# Minibinder variants against a Bacillaceae prohead protease

An exposed phenylalanine lies on the β-sheet of this Bacillaceae prohead protease, in a site that also offers tyrosines, an arginine and several acidic side chains. All structures and binding outcomes described here are computed predictions, not measurements.

Target sequence: MNINSLILSTLGDVGVPVSFLNYTGSDQTYITFFEYDQGALLEADDEEVSTVYYIQVDVYSPGNYLNLVNQVKQKMKQAGFKKNAETEMYENDTKLFHKVLRFYFISETEE

Starting binder: GLSEDQRERLRRPLQLPGTEGISAKGMVNNALWALNRFRNLSEEAFDEAREILREQLEEEMEARGKSEEEREEARERFEAGVERIRRRNQ

The two are predicted to dock like this:
Amino acid sequence: MNINSLILSTLGDVGVPVSFLNYTGSDQTYITFFEYDQGALLEADDEEVSTVYYIQVDVYSPGNYLNLVNQVKQKMKQAGFKKNAETEMYENDTKLFHKVLRFYFISETEE
Amino acid sequence: GLSEDQRERLRRPLQLPGTEGISAKGMVNNALWALNRFRNLSEEAFDEAREILREQLEEEMEARGKSEEEREEARERFEAGVERIRRRNQ
């Protein structure tokens, strides 16, 4: 499972740039993502292990981005991600609203 | 150096909701994310930011009971990540 490729395909049609970790382009509304943790979920008697991916998606915009944020949430849910947490802040040095969305995704191991 | 707002933003990632049970590797990922958001720091400010994050990482690993092996691996990962970010900023 390549979780970064899954996230890119999941958000591929939201209409703004989506990039891993960094955005270096000139658009003022954009999305970045990264894996903020990874864990394992042991199944009965430690016989099988599932990987838990903890994904942060960051949505930045100088203005109203409510529809974009809701679209991101819906697309991530449709792809099998579950919401773990969210918060919002304002980035004073770049003058952008910043929505932090945290999800988890449980993948059965390998292949 | 760093403004008070910048210092707060450096410490914030490990205080965000969803960090309960986070691994030492995850703590490093969050610290590097915090540092990576600053593109134009002077060399002095960058070193100050690194030190703030290193201290926070140690405090969080101790508070959450990470093993010495986990802590050693985290330190190595953190310093390697800091160097990648430093080179990007040159």
């Amino acid at each position: 499972m390549n979780i970064n490729s899954l996230i890119l395909s999941t958000l591929g049609d939201v209409g703004v740039p989506v990039s891993f970790l960094n955005y270096t382009g000139s658009d003022q509304t954009y999305i970045t993502f990264f894996e903020y943790d990874q864990g394992a979920l042991l199944e009965a008697d430690d016989e099988e292990v599932s990987t838990v991916y903890y994904i942060q998606v960051d949505v930045y915009s100088p203005g109203n981005y409510l529809n974009l944020v809701n679209q991101v949430k819906q697309k991530m849910k449709q792809a099998g991600f579950k919401k773990n947490a969210e918060t919002e802040m304002y980035e004073n040095d770049t003058k952008l609203f910043h929505k932090v969305l945290r999800f988890y995704f449980i993948s059965e191991t390998e292949e | 150096g760093l403004s008070e707002d910048q210092r707060e933003r450096l410490r914030r990632p490990l205080q965000l909701p969803g960090t309960e049970g986070i691994s030492a590797k995850g703590m490093v990922n969050n610290a590097l994310w915090a540092l990576n958001r600053f593109r134009n720091l002077s060399e002095e400010a960058f070193d100050e930011a690194r030190e703030i994050l290193r201290e926070q990482l140690e405090e969080e690993m101790e508070a959450r009971g990470k093993s010495e092996e986990e802590r050693e691996e985290a330190r190595e990962r953190f310093e390697a990540g800091v160097e990648r970010i430093r080179r990007r900023n040159q």

The binder's second helix lays Trp33 against that phenylalanine, target Phe34. Its first helix reaches target Glu91 and Asp93, while the connecting loop runs past target Tyr36, Asp37 and Arg102. Each mutant is made from the template, the best binder so far, and its mutations are carried forward only if predicted binding improves.

## 1. Ile22→Met

If Ile22→Met is introduced, binding is predicted to weaken. The loop isoleucine rests against target Asp37, and the mutant has no reliable pose. A branched side chain may brace this loop better than flexible methionine.

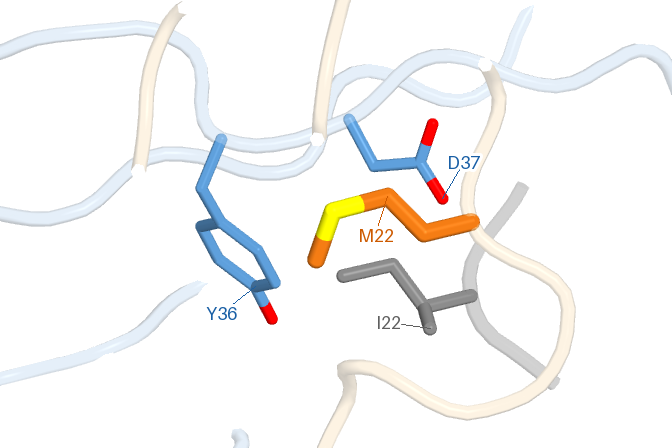
Ile22→Met beside target Tyr36 and Asp37, with the old side chain gray, the new one orange and target residues blue. In every panel, a dashed line is a polar contact in that particular model; the text goes by what most predictions agree on, which may be fewer bonds.

## 2. Leu16→Val + Ser23→Thr + Arg39→Gln

Per the model, binding after Leu16→Val + Ser23→Thr + Arg39→Gln falls sharply. In the template, Leu16 leans on target Arg102, Ser23 hydrogen-bonds to target Asp37 through backbone and side chain, and Arg39 is peripheral. Threonine's extra methyl might crowd those bonds, but no dependable pose confirms this.

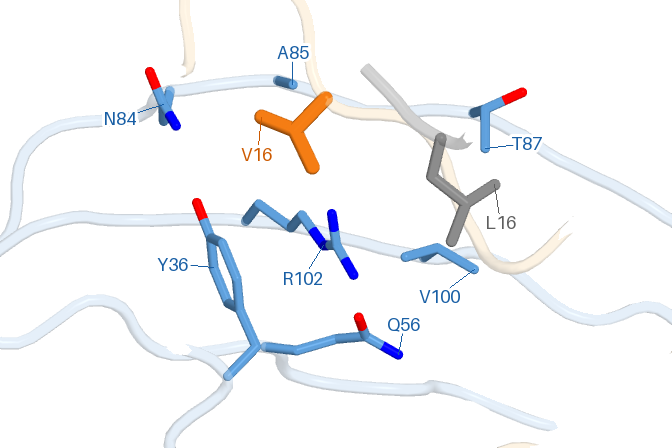
Leu16→Val overlaid on the template's pose, near target Thr87, Val100 and Arg102.

## 3. Leu16→Trp + Ser23→Asn

Introducing Leu16→Trp + Ser23→Asn greatly decreases predicted affinity, leaving the binder's placement uncertain. The same loop contacts with target Arg102 and Asp37 are at stake. Both mutants lacking Ser23 fare badly, suggesting that its small hydroxyl side chain matters, although both also change position 16.

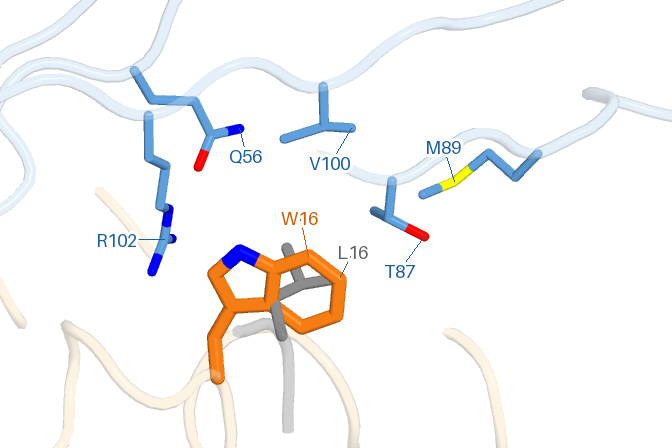
Leu16→Trp with target Met89, Val100 and Arg102.

## 4. Gly18→Gln

With Gly18→Gln, binding is expected to stay about the same, so the template stands. The loop loses a backbone hydrogen bond to target Tyr36, and glutamine only grazes target Ala85. Binder Pro17 and Asn29 also lose contacts, perhaps offset by new packing from Arg9 and Ile22.

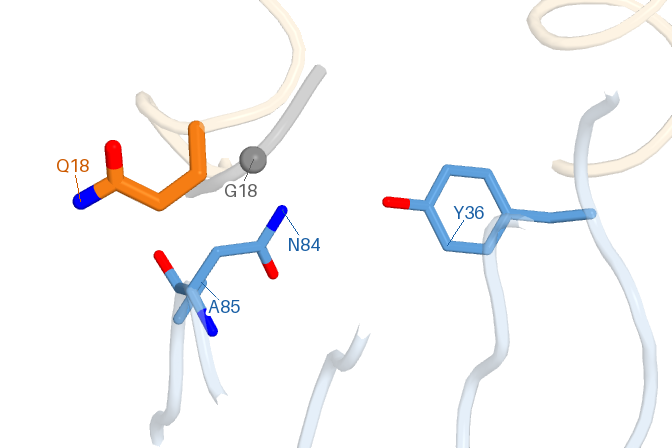
Gly18→Gln with target Tyr36, Asn84 and Ala85.

## 5. Asn29→Thr

Modelled binding after Asn29→Thr moves neither up nor down, and asparagine stays. This second-helix position exchanges a hydrogen bond to the backbone of target Glu35 for packing against target Phe34, while binder Trp33 leaves target Asp58. The trade appears roughly even.

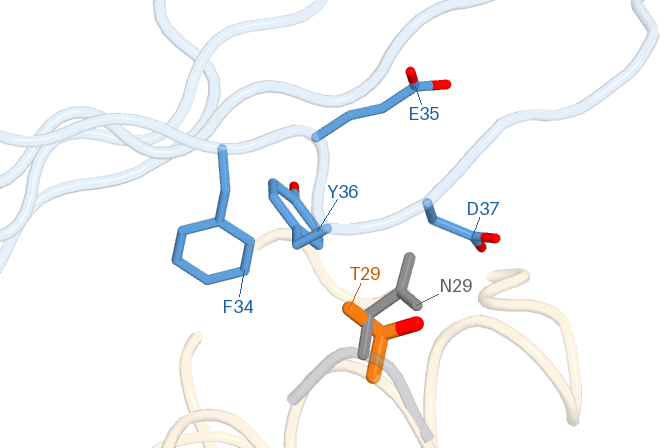
Asn29→Thr with target Phe34, Glu35 and Tyr36.

## 6. Trp33→Ile

Introducing Trp33→Ile lowers predicted affinity steeply. Tryptophan spans target Phe34, Gln56, Asp58 and His98, whereas the mutant cannot be placed with confidence. A short, branched side chain probably cannot cover the surface that an aromatic ring does.

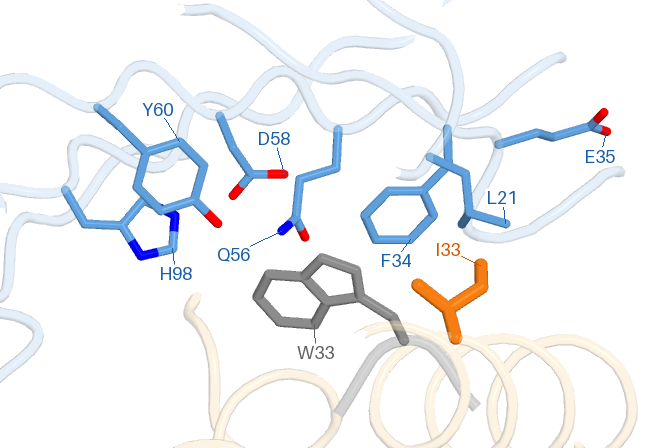
Trp33→Ile with target Phe34, Gln56, Asp58 and His98.

## 7. Gly18→Lys

If Gly18→Lys is introduced, binding is predicted to weaken. No trustworthy pose shows what becomes of the backbone bond to target Tyr36. Since glutamine is tolerated here, lysine's charge or length is a likelier cause than the loss of glycine itself.

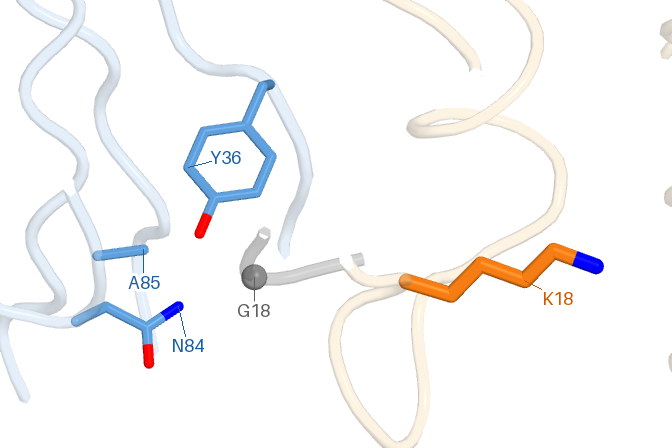
Gly18→Lys overlaid on the template's pose, near target Tyr36, Asn84 and Ala85.

## 8. Arg9→Val + Pro17→Glu + Arg37→Phe

Computed binding after Arg9→Val + Pro17→Glu + Arg37→Phe drops far below the template's, with no settled pose. Both arginines form salt bridges to target Glu91, Arg9 also pairs with target Asp93, and Pro17 sits on target Ala85 and Thr87. Removing two positive charges and adding a negative one plausibly suits this acidic surface poorly.

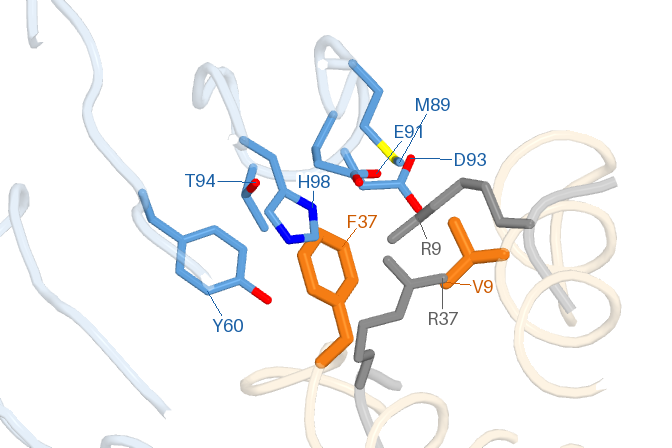
Arg37→Phe and Arg9→Val with target Tyr60, Glu91 and Asp93.

## 9. Pro17→Leu + Asn29→Glu

Introducing Pro17→Leu + Asn29→Glu decreases predicted affinity. Proline's packing on target Ala85 and Thr87 and its backbone bond to target Arg102 disappear, as does asparagine's bond to target Glu35. The replacements hardly reach the target, and binder Asn30 and Trp33 lose contacts too. Gains along the first helix apparently do not compensate.

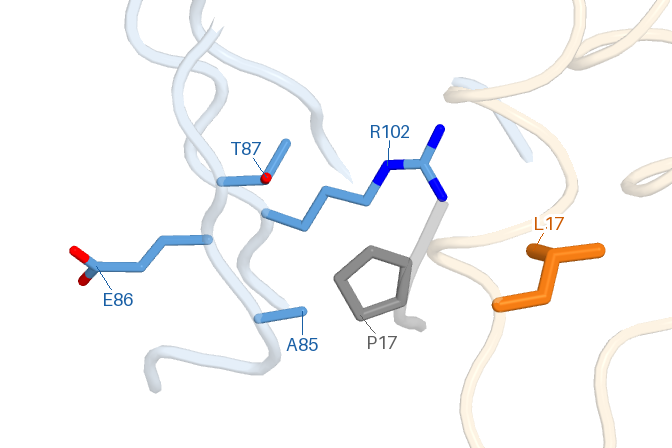
Pro17→Leu with target Ala85, Thr87 and Arg102.

## 10. Trp33→Tyr

With Trp33→Tyr, binding is predicted to improve greatly, and this mutant becomes the template. Tyrosine keeps a ring against target Phe34 and Asp58, trades target Gln56 and His98 for Leu21, and hydrogen-bonds to target Asp58 and Tyr60. A hydroxyl that satisfies the patch's polar rim may explain the gain, which comes despite binder Arg9 losing its salt bridge to target Glu91.

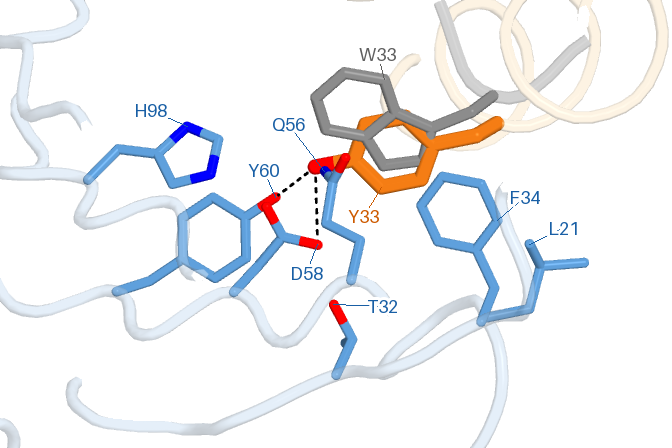
Trp33→Tyr with target Leu21, Phe34, Asp58 and Tyr60.

## 11. Tyr33→Gly + Arg37→Ser

Per the model, binding after Tyr33→Gly + Arg37→Ser moves sharply downward, and no convincing complex forms. Glycine removes the ring from target Phe34 and may loosen the helix. Serine is probably too short to replace arginine's contacts with target Tyr60 and Glu91.

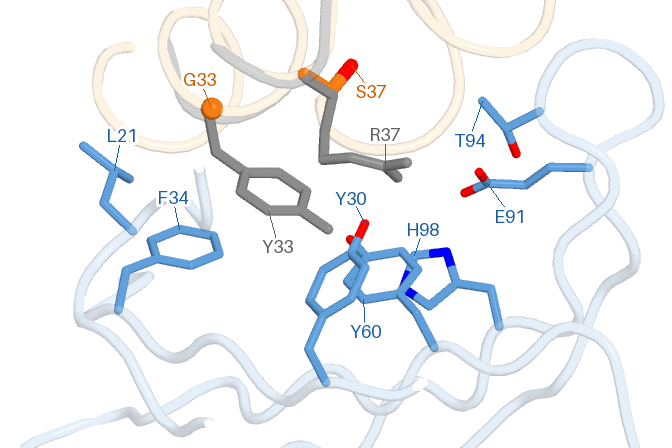
Tyr33→Gly + Arg37→Ser overlaid on the template's pose, near target Phe34, Tyr60 and Glu91.

## 12. Arg9→His

Introducing Arg9→His greatly reduces predicted affinity and leaves the pose unresolved. Arginine lies along target Glu91 and forms a salt bridge with target Asp93. Histidine is shorter and mostly neutral, so this single mutation suggests a need for reach, charge or both.

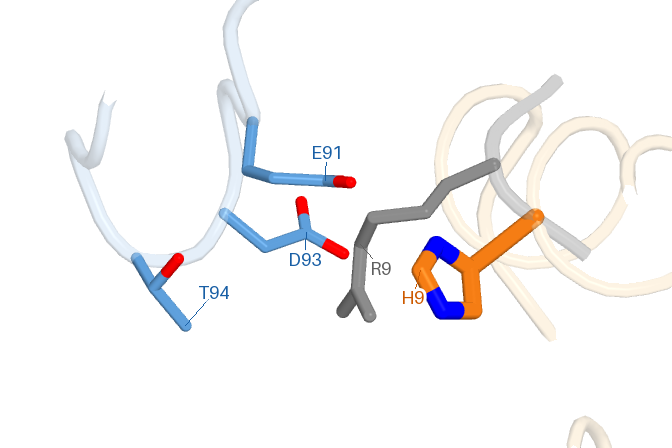
Arg9→His with target Glu91, Asp93 and Thr94.

## 13. Arg12→Met

If Arg12→Met is introduced, binding is expected to weaken. The first-helix arginine packs against target Met89, while methionine finds no lasting partner. The backbone bond to target Arg102 also shifts from binder Pro17 to Pro13, suggesting some local rearrangement.

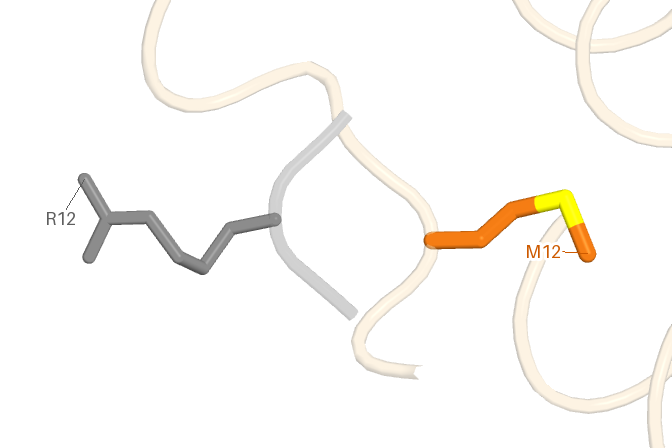
Arg12→Met with the template overlaid on the mutant's pose and no target residue close enough to draw.

## 14. Tyr33→Arg + Arg37→Asp + Phe38→His

Modelled binding after Tyr33→Arg + Arg37→Asp + Phe38→His falls steeply, without a credible pose. The ring on target Phe34 is gone, and aspartate may repel target Glu91, Arg37's former partner. Binder Phe38 only brushes target Asp93, but its share cannot be separated.

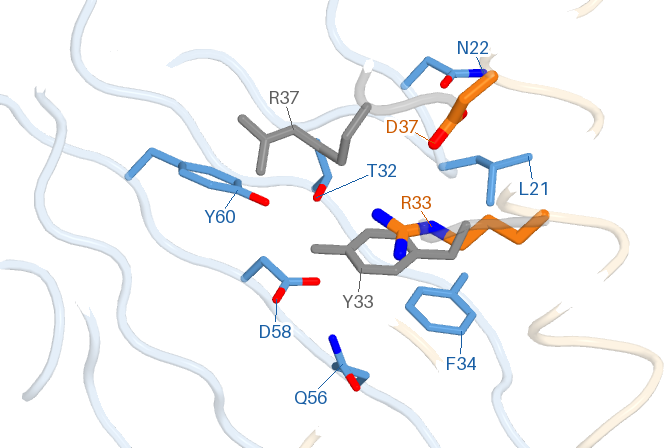
Tyr33→Arg and Arg37→Asp with target Phe34, Asp58 and Tyr60.

## 15. Asn36→Ser

Introducing Asn36→Ser increases predicted affinity, and serine joins Tyr33 in the template. Old and new side chains both rest against target Leu21 from the second helix, so the contacts do not explain the gain.

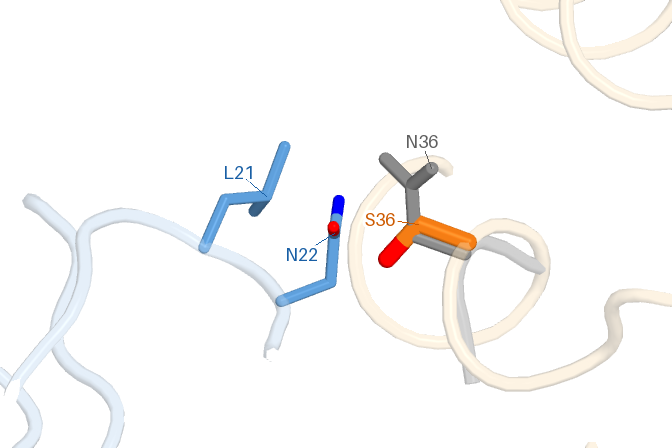
Asn36→Ser with target Leu21 and Asn22.

## 16. Leu14→Met

With Leu14→Met, binding is predicted to stay about the same, and leucine is kept. Neither side chain makes steady contact with the target from this first-helix position, which fits the neutral result.

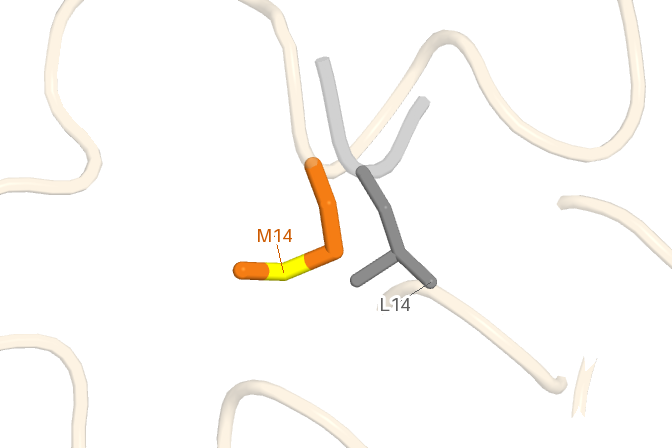
Leu14→Met, with no target residue close enough to draw.

## 17. Leu16→Ile + Asn30→Ile

Per the model, binding after Leu16→Ile + Asn30→Ile moves upward, and both enter the template. Loop residue 16 shifts from target Val100 and Arg102 to Thr87. On the second helix, Ile30 replaces hydrogen bonds to target Tyr36 and Arg102 with packing against them, and elsewhere binder Arg9 regains its salt bridge to target Glu91. Nonpolar burial may help, though neither mutation is tested alone.

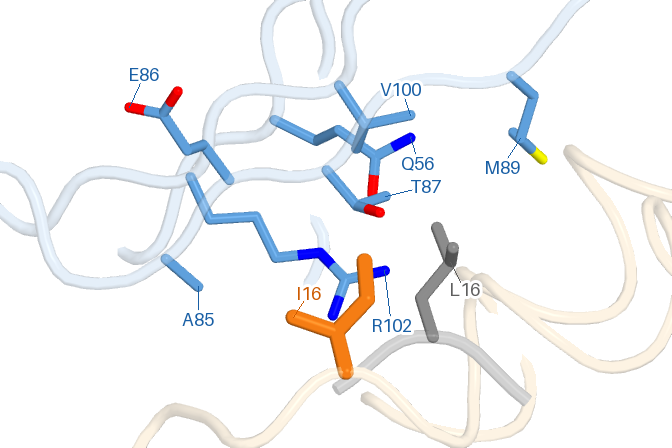
Leu16→Ile with target Thr87, Val100 and Arg102.

## 18. Gly26→Leu + Arg37→Pro

Introducing Gly26→Leu + Arg37→Pro cuts predicted affinity severely, with no reliable placement. Proline removes arginine's hydrogen bonds to target Tyr30 and Tyr60 and its salt bridge to target Glu91, and may distort the second helix. Leucine could also crowd target Tyr36 and Asp37, which glycine just skims.

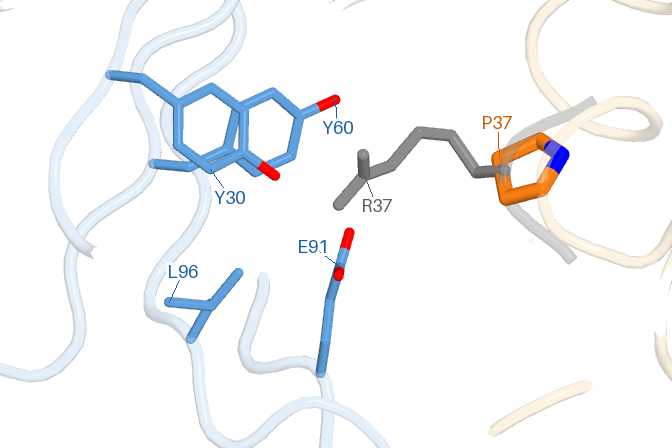
Arg37→Pro overlaid on the template's pose, near target Tyr30, Tyr60 and Glu91.

## 19. Ile16→Phe + Thr19→Ser + Tyr33→Trp

If Ile16→Phe + Thr19→Ser + Tyr33→Trp is introduced, binding is predicted to improve, and all three are kept. Phenylalanine extends the loop's packing from target Thr87 to Met89, Val100 and Arg102. Ser19 hydrogen-bonds to target Arg102, whereas threonine scarcely meets the target. Tryptophan gives up tyrosine's hydrogen bonds, here to target Thr32 and Tyr60, but adds target Leu21 and His98 to its packing. Given mutant 10, the loop gains may be masking a cost at position 33.

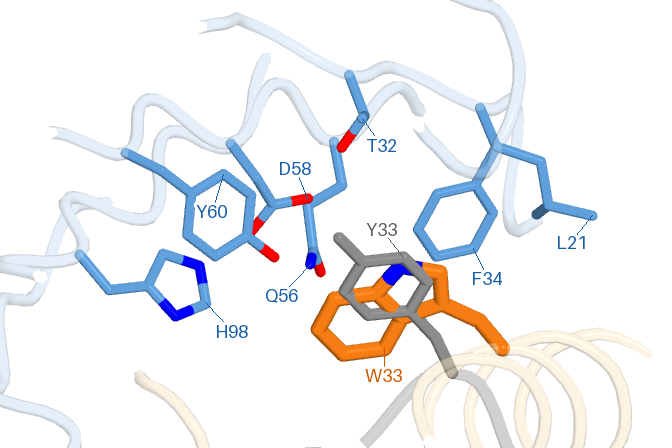
Tyr33→Trp with target Leu21, Phe34, Asp58 and His98.

## The best design and what the target favors

Mutant 19 is the best overall, with a confidently modelled interface and far better predicted binding than the start. Its net changes are Leu16→Phe + Thr19→Ser + Asn30→Ile + Asn36→Ser.

Final binder: GLSEDQRERLRRPLQFPGSEGISAKGMVNIALWALSRFRNLSEEAFDEAREILREQLEEEMEARGKSEEEREEARERFEAGVERIRRRNQ

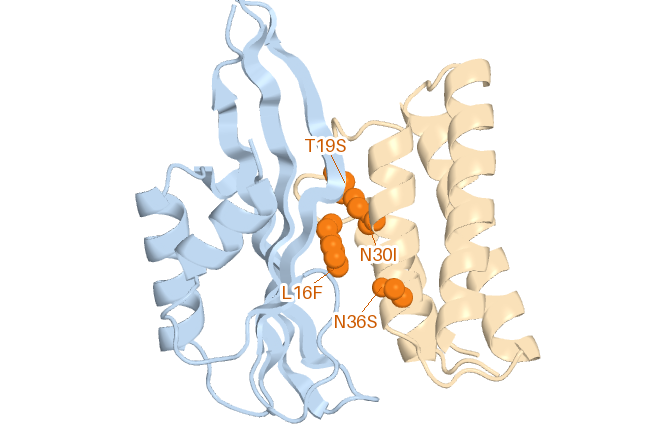
The final complex, with the target pale blue, the binder pale orange and side chains that differ from the start as orange spheres.

The predictions favor an aromatic ring at binder position 33, over target Phe34. Tyrosine wins the only direct comparison, although the best design carries tryptophan. They also favor long, positive side chains toward target Glu91 and Asp93, supplied by Arg9 and Arg37, with the latter tested only in combinations. Arg12 outperforms methionine.

In the binder's loop, the favored set is a hydrophobic Phe16 over target Met89 and Val100, Pro17 on target Thr87, Ile22 on target Tyr36, and serines at 19 and 23 bonding to target Arg102 and Asp37. On the second helix, nonpolar Ile30 and small, polar Ser36 complete the interface. Of the four net changes, only Ser36 is supported by a single mutation.

The predictions argue against lysine at binder position 18, methionine at 22, a nonaromatic residue at 33, and combinations that replace Ser23 or strip positive charge from positions 9 and 37.